User: How does a nanobody grip a mostly helical surface where greasy side chains, which favor burial, sit among polar ones that need hydrogen-bond partners? The target is a putative transcriptional regulator from Gammaproteobacteria, possibly just one domain.

Target: MSWDALRHCHSVYIFGVGSSGITALDMKHKLMRIGLRGDAVSNNHFMYMQATLLKAGDVAMGVSHSGTSPETVHSLRLARQAGATTVAITHNLGSPLCEEGRFFA

Starting nanobody: QVKLEESGGGLVQAGRSLRLSCAASEHLSSFKLLGWFRQAPGKERESVAVIDTGDGSTSYADSVKGRFTISRDNAKKTLYLQMNSLKPEDTAVYYCAALRYDGDFSMSWGQGTQVTVSS

Backbone model:
């Protein structure tokens, strides 16, 4: 998925905990520079709850270095079930996170 | 089927308080998370307050921290939202929500209760 393809989505939400939460915040700032609506969410309660509010036309990105962080994997699964396009941002192709979203390194 | 029924909404002047209630058709401990959401006219529905039924931990949207308190009464199967120091920006339909996790996630919603805060 290219950055240009993201410009046509309704909103982008980026989920990540711990150090991946810092990565998620950095990604949010970069996306804001190209005019996208959305947020970075690193509180596990709000990650789950925000994921349930997504719909077709939204993008959810899950950031987890290992691809195994349960909060992030579960949030991305919830987002996919809600109809959002899901993207996995990880160093570990074949991890559980990549089962819930399209892999981007 | 889980039923969630909100009550306690209404018209209130800025600076005053309201308490919302959400009666559930089953024990609250059967859910992983319980929460309040709101949707203002022309805006997306947003999370307001969440409580974890296991450890009792809570989370609040930044816009309501210090003013709103989520709580529950397990015996009455009821979730509460105490809303103090209300502002016109708090005007919205408020929804009770319950997230179940037993290998898969499922979310149940109430029908909503209107809160209108006048200046």
């Amino acid at each position: 998925m290219s950055w240009d393809a993201l410009r046509h989505c309704h909103s982008v939400y980026i989920f990540g905990v711990g150090s991946s939460g810092i990565t998620a915040l950095d990604m949010k700032h970069k996306l804001m520079r190209i005019g996208l609506r959305g947020d970075a969410v690193s509180n596990n309660h709000f990650m789950y709850m925000q994921a349930t509010l997504l719909k077709a036309g939204d993008v959810a990105m899950g950031v987890s270095h290992s691809g195994t962080s349960p909060e992030t994997v579960h949030s991305l699964r919830l987002a996919r079930q809600a109809g959002a396009t899901t993207v996995a941002i990880t160093h570990n192709l074949g991890s559980p996170l990549c089962e819930e979203g399209r892999f981007f390194a | 089927q889980v039923k969630l029924e909100e009550s306690g909404g209404g018209l209130v002047q800025a600076g005053r308080s309201l308490r919302l209630s959400c009666a559930a058709s089953e024990h609250l401990s059967s859910f992983k998370l319980l929460g309040w959401f709101r949707q203002a006219p022309g805006k997306e529905r947003e999370s307001v307050a969440v409580i974890d039924t296991g450890d009792g931990s809570t989370s609040y949207a930044d816009s309501v921290k210090g003013r709103f308190t989520i709580s529950r009464d397990n015996a009455k199967k009821t979730l509460y939202l105490q809303m103090n120091s209300l502002k016109p920006e708090d005007t919205a339909v408020y929804y009770c929500a319950a997230l179940r996790y037993d290998g898969d996630f499922s979310m149940s919603w109430g029908q909503g209760t209107q809160v209108t805060v006048s200046s």

Model: It has to cover the greasy groups without stranding the polar ones. Here the binder's framework and all three CDR loops meet a site that includes target H45, F46, Y48, M49 and L53. Numbering is sequential along each chain, not an antibody scheme. All structures and binding outcomes are computed from modeled complexes, not measured.

User: Binder L33 in CDR1 touches target H45, Y48 and M49, and S57 in CDR2 hydrogen-bonds to that histidine. What is the impact of L33A/S57D?

Model: Predicted binding strength decreases, so the start remains the running best. A33 reaches only target H45, D57 has no steady partner, and binder S59 loses its hydrogen bonds. New contacts elsewhere apparently fail to compensate.

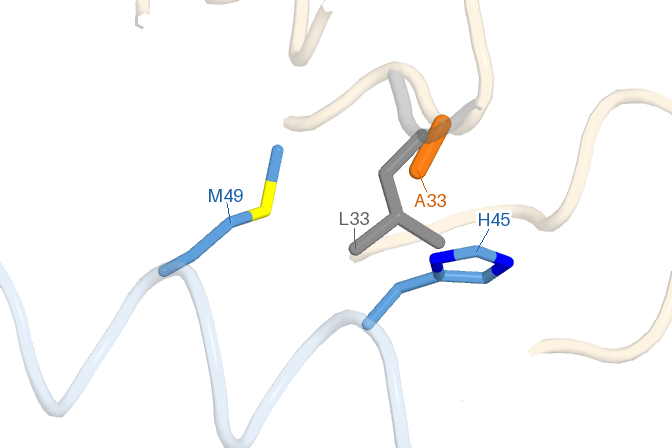
L33A near target H45 and M49, with the old side chain gray, the new one orange and target residues blue. Here and below, any dashes link polar atoms that lie close in one sampled model; some don't hold up in repeat predictions, and the text doesn't count them.

User: Does G54D/S57D make a better binder? In CDR2, G54 has no steady contact, while S57 bonds to target H45.

Model: No, a far worse one is predicted, with no reliable placement on the target. Two more carboxylates beside binder D52 and D55 may overload the loop with charge.

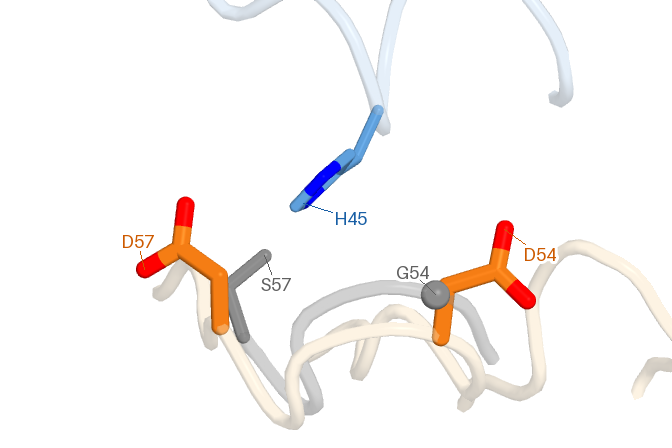
G54D and S57D near target H45.

User: Binder S59 hydrogen-bonds to target N43 and H45 and touches F46; F105 in CDR3 rests against target H74 and L78. What is the consequence of S59L/F105V?

Model: Greatly reduced binding is predicted, and the pose is uncertain. Removing a hydroxyl and an aromatic ring together could weaken two separate parts of the interface.

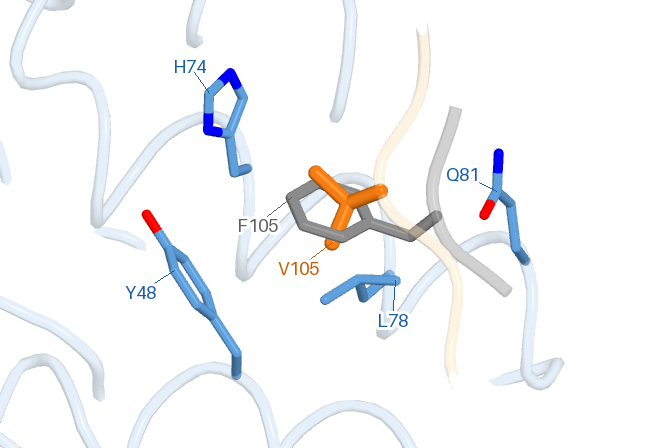
F105V near target Y48, H74, L78 and Q81.

User: In CDR1, S30 has no steady contact, and L33 touches target H45, Y48 and M49. Is S30R/L33A a better or a worse binder?

Model: A better one in the prediction, and it becomes the running best. The pose shifts: A33 meets target F46 and M49, and binder D52 hydrogen-bonds to target N43 and H45. Alanine may allow a new seating, but it also appeared in a losing variant, and R30 has no steady partner, so neither edit earns sole credit.

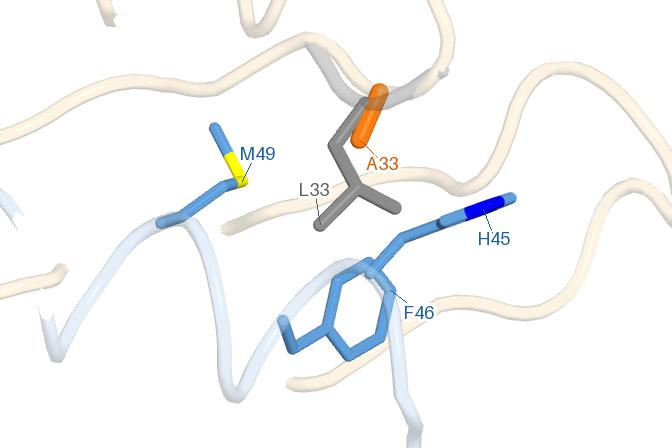
L33A near target H45, F46 and M49.

User: Binder K32 now leans on target H45, and D104 in CDR3 hydrogen-bonds to target H74. Does K32R/D104P strengthen or weaken the complex?

Model: It weakens the modeled complex greatly, leaving no trustworthy pose. Proline cannot replace the carboxylate's bond and may distort CDR3, though the larger arginine could also contribute.

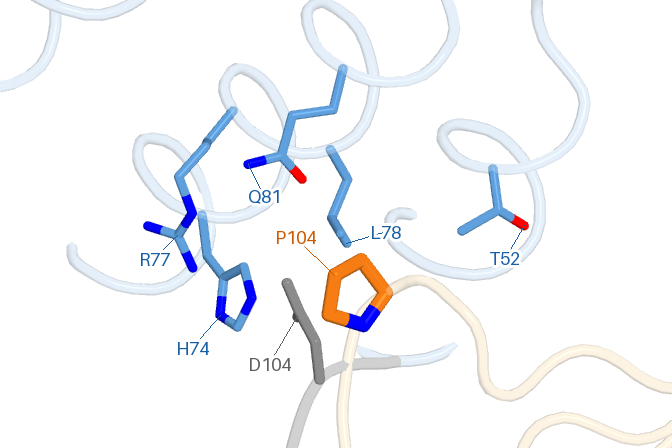
D104P near target T52, H74 and L78.

User: Binder D52 bonds to target N43 and H45 and touches F46; S57 now bonds to target N43 too. Is D52E/S57T expected to keep, gain or lose binding?

Model: It is likely to lose a great deal, and its placement is unresolved. Both edits preserve the functional group, so an extra methylene or methyl may be enough to upset the geometry.

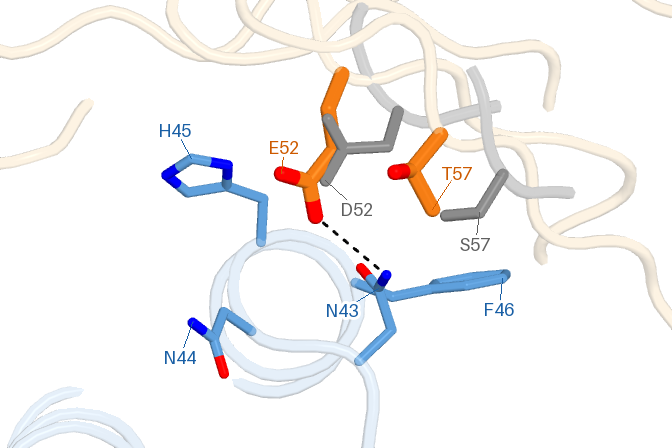
D52E and S57T near target N43, H45 and F46.

User: What is the impact of L34I/D52N? Binder L34 grazes target M49, and D52 bonds to target N43 and H45.

Model: Predicted binding strength drops sharply, with no dependable pose. Asparagine keeps aspartate's size but loses its charge and swaps an acceptor for a donor, which may spoil those bonds. The isoleucine's share is unknown.

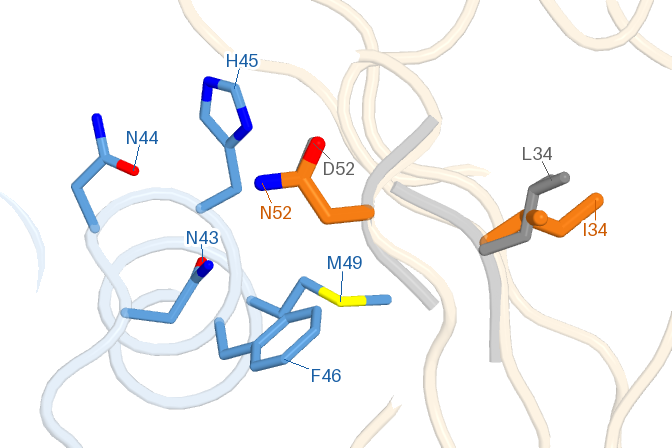
L34I and D52N near target N43, H45 and M49.

User: Binder I51 brushes target F46, and M107 in CDR3 lies against target M49. Does I51L/M107V make a better binder?

Model: No, a worse one is predicted. V107 touches target M49 and T52, but L51 has no steady contact, and binder A33 trades target F46 and M49 for H45. The central packing may be less snug.

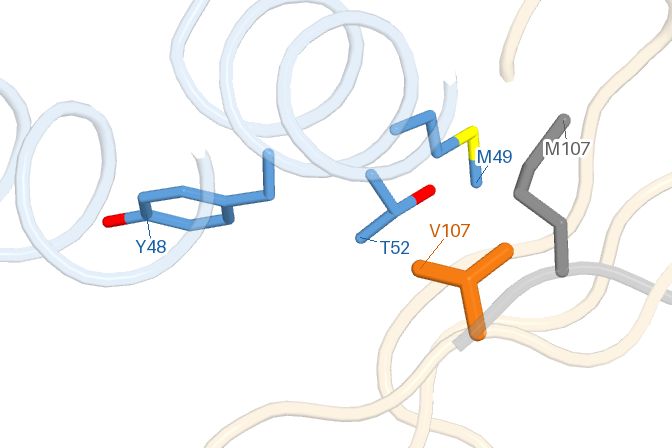
M107V near target Y48, M49 and T52.

User: Binder A33 and V50 both contact target F46 and M49. What is the consequence of A33R/V50R?

Model: Much reduced binding is predicted, without a credible pose. Two long, charged side chains probably cannot be buried against phenylalanine and methionine.

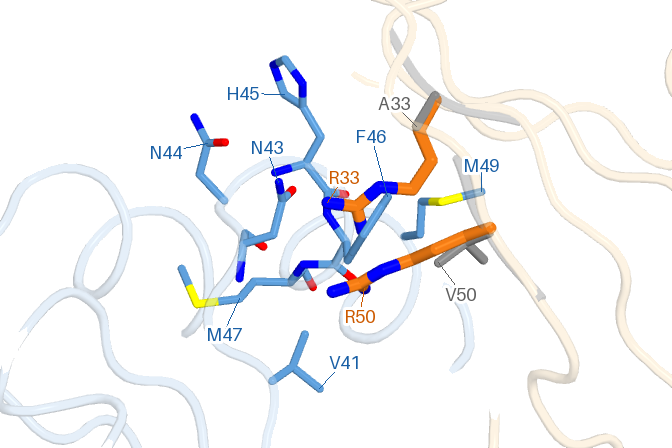
A33R and V50R near target H45, F46 and M49.

User: Is G35L/V50L better or worse? Binder G35 only skims target M49, while V50 sits against target F46 and M49.

Model: Far worse in the prediction, with no settled arrangement. Leucine suits greasy partners chemically, so the likely problem is too much added volume.

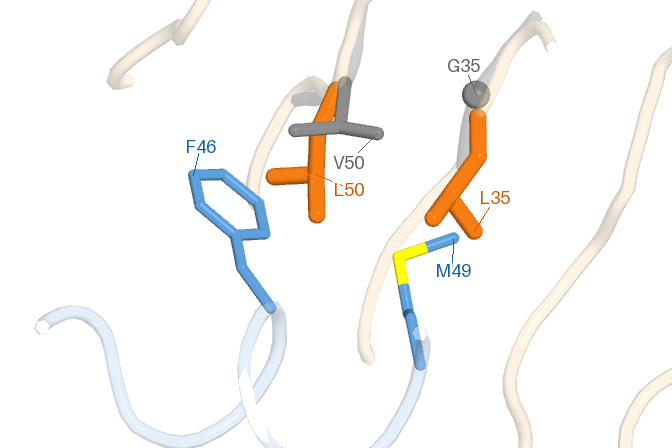
G35L and V50L near target F46 and M49.

User: In CDR2, D55 grazes target N43 and S57 hydrogen-bonds to it. Does D55N/S57D strengthen or weaken the complex?

Model: It strengthens the predicted complex and becomes the running best. N55 still grazes target N43, while D57 keeps the bond and adds contact with target F46. Binder F105 also reaches target H45. S57D appeared in two losing variants, so context seems to matter: here the negative charge moves along the loop without increasing.

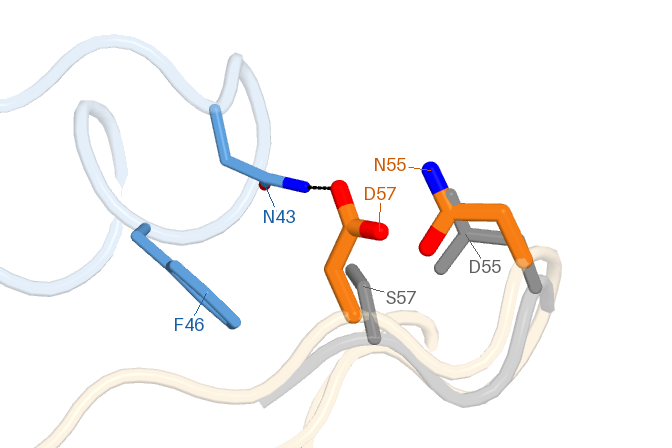
D55N and S57D near target N43 and F46.

User: Binder D52 bonds to target N43 and H45, and N55 lightly touches that asparagine. Is D52L/N55D expected to keep, gain or lose binding?

Model: It is likely to lose heavily, and no convincing pose emerges. The loop's net charge is unchanged, but leucine cannot make the hydrogen bonds, suggesting that the carboxylate's position matters.

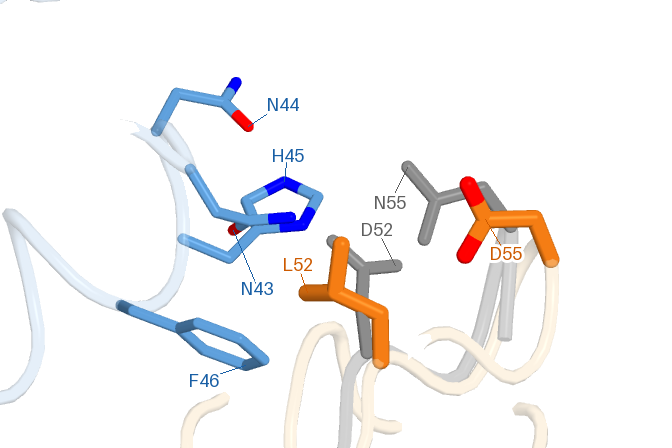
D52L and N55D near target N43, H45 and F46.

User: Binder K32 contacts target H45, and M107 contacts target M49. What is the impact of K32Q/M107I?

Model: Predicted binding strength decreases. Both contacts persist, and Q32 adds a backbone hydrogen bond to target H45, but binder A33 and V50 lose target M49. As with valine, a branched residue at 107 accompanies looser packing there, though neither is tested alone.

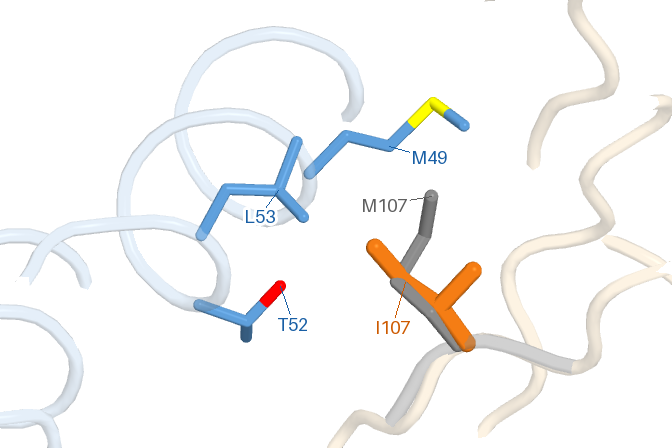
M107I near target M49, T52 and L53.

User: Binder S59 touches target F46, and F105 lies against target H45, Y48 and H74. Does S59T/F105H make a better binder?

Model: No, a far worse one is predicted. T59 retains target F46, and H105 hydrogen-bonds to target H74 but leaves H45. Binder D104 loses its own bond to that same H74. A more polar ring may compete for the histidine while covering less surface.

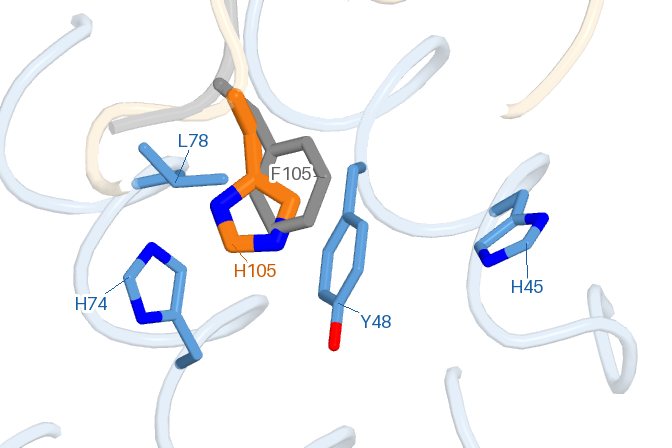
F105H near target H45, Y48 and H74.

User: Binder D52 bonds to target N43 and H45; L99 in CDR3 nestles against target H45, Y48 and M49. What is the consequence of D52P/L99I?

Model: Severely reduced binding is predicted, with the pose in doubt. Proline removes the carboxylate and constrains CDR2, which could be explanation enough, so isoleucine's effect stays unclear.

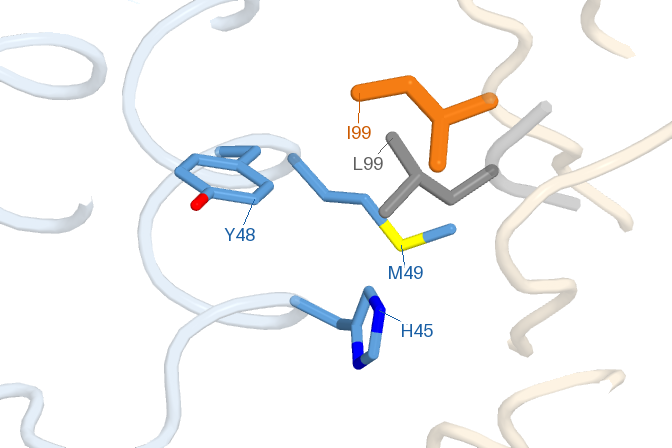
L99I near target H45, Y48 and M49.

User: Is V50I/A97R better or worse? Binder V50 contacts target F46 and M49, and A97 in CDR3 just brushes the methionine.

Model: Worse in the prediction. I50 keeps both partners, and R97 hydrogen-bonds to target T52 and the M49 backbone. However, binder L99 loses target Y48, and D104 loses its bond to target H74. The added bulk may displace existing contacts.

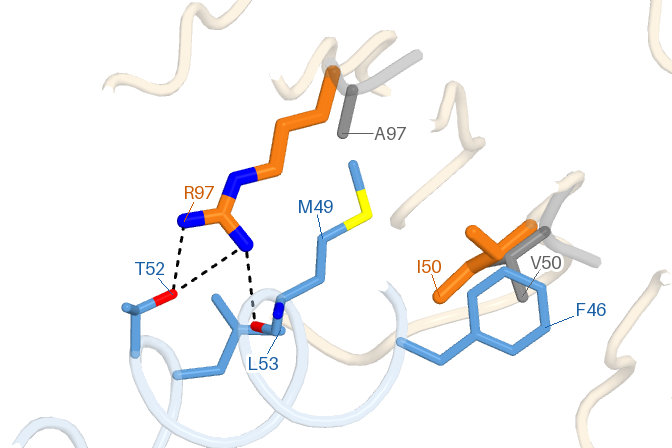
V50I and A97R near target F46, M49 and T52.

User: Binder I51 grazes target F46, and L99 covers target H45, Y48 and M49. Does I51P/L99Q strengthen or weaken the complex?

Model: It weakens the modeled complex drastically, and the binder cannot be placed reliably. Proline may disrupt the strand entering CDR2, while glutamine puts an amide against a largely greasy patch.

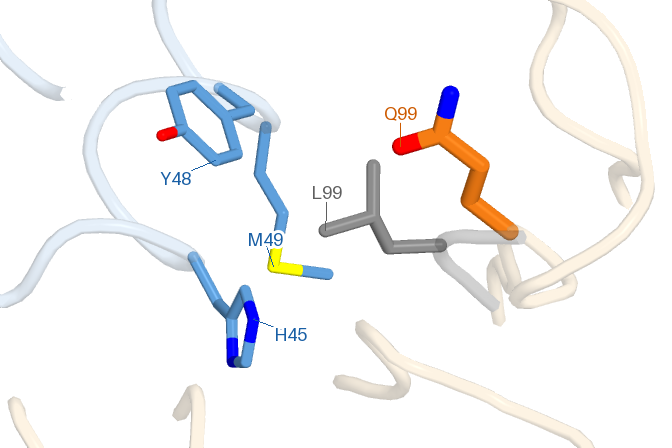
L99Q near target H45, Y48 and M49.

User: Binder D52 bonds to target N43 and H45, and T58 skims target F46. Is D52N/T58D expected to keep, gain or lose binding?

Model: It is likely to lose much of it, with no secure pose. A nearby carboxylate apparently cannot stand in for D52, and may itself be unwelcome.

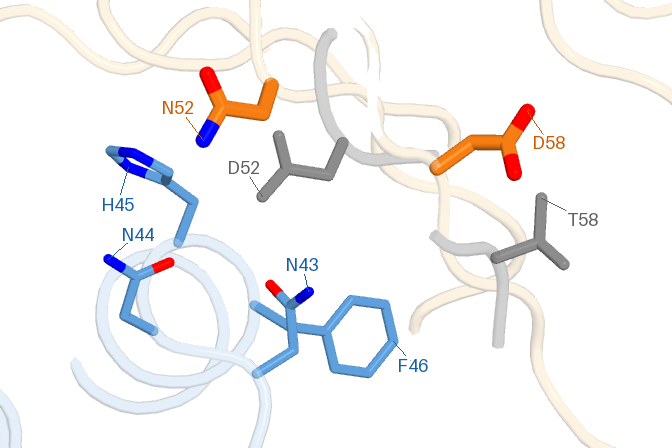
D52N and T58D near target N43, H45 and F46.

User: Which design is best overall, and what does this target want?

Model: The best carries S30R/L33A/D55N/S57D. Its predicted binding is far better than the start's, with moderate confidence in the interface.

Final nanobody: QVKLEESGGGLVQAGRSLRLSCAASEHLSRFKALGWFRQAPGKERESVAVIDTGNGDTSYADSVKGRFTISRDNAKKTLYLQMNSLKPEDTAVYYCAALRYDGDFSMSWGQGTQVTVSS

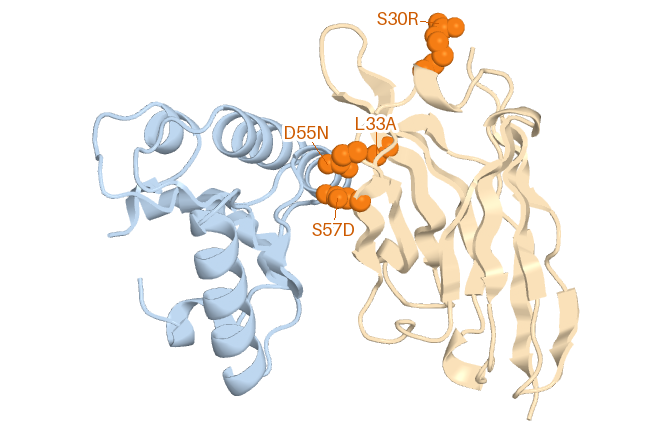
The final complex, with the target pale blue, the binder pale orange and changed side chains as orange spheres.

The predictions favor compact, nonpolar binder residues A33 and V50 over target F46 and M49, with L99 and M107 also covering the methionine. Framework F37 and W109 cover target L53, and aromatic F105 spans target H45, Y48 and H74.

Around that core they favor well-placed carboxylates: binder D52 for target N43 and H45, D57 for target N43 with neutral N55 nearby, and D104 for target H74. Binder E44 and D62 form salt bridges with target K55 and K28, respectively.

They disfavor replacing D52, adding bulk or charge over the greasy center, and gaining new hydrogen bonds at the expense of existing packing. Every variant pairs two edits, so these preferences for single positions remain inferences.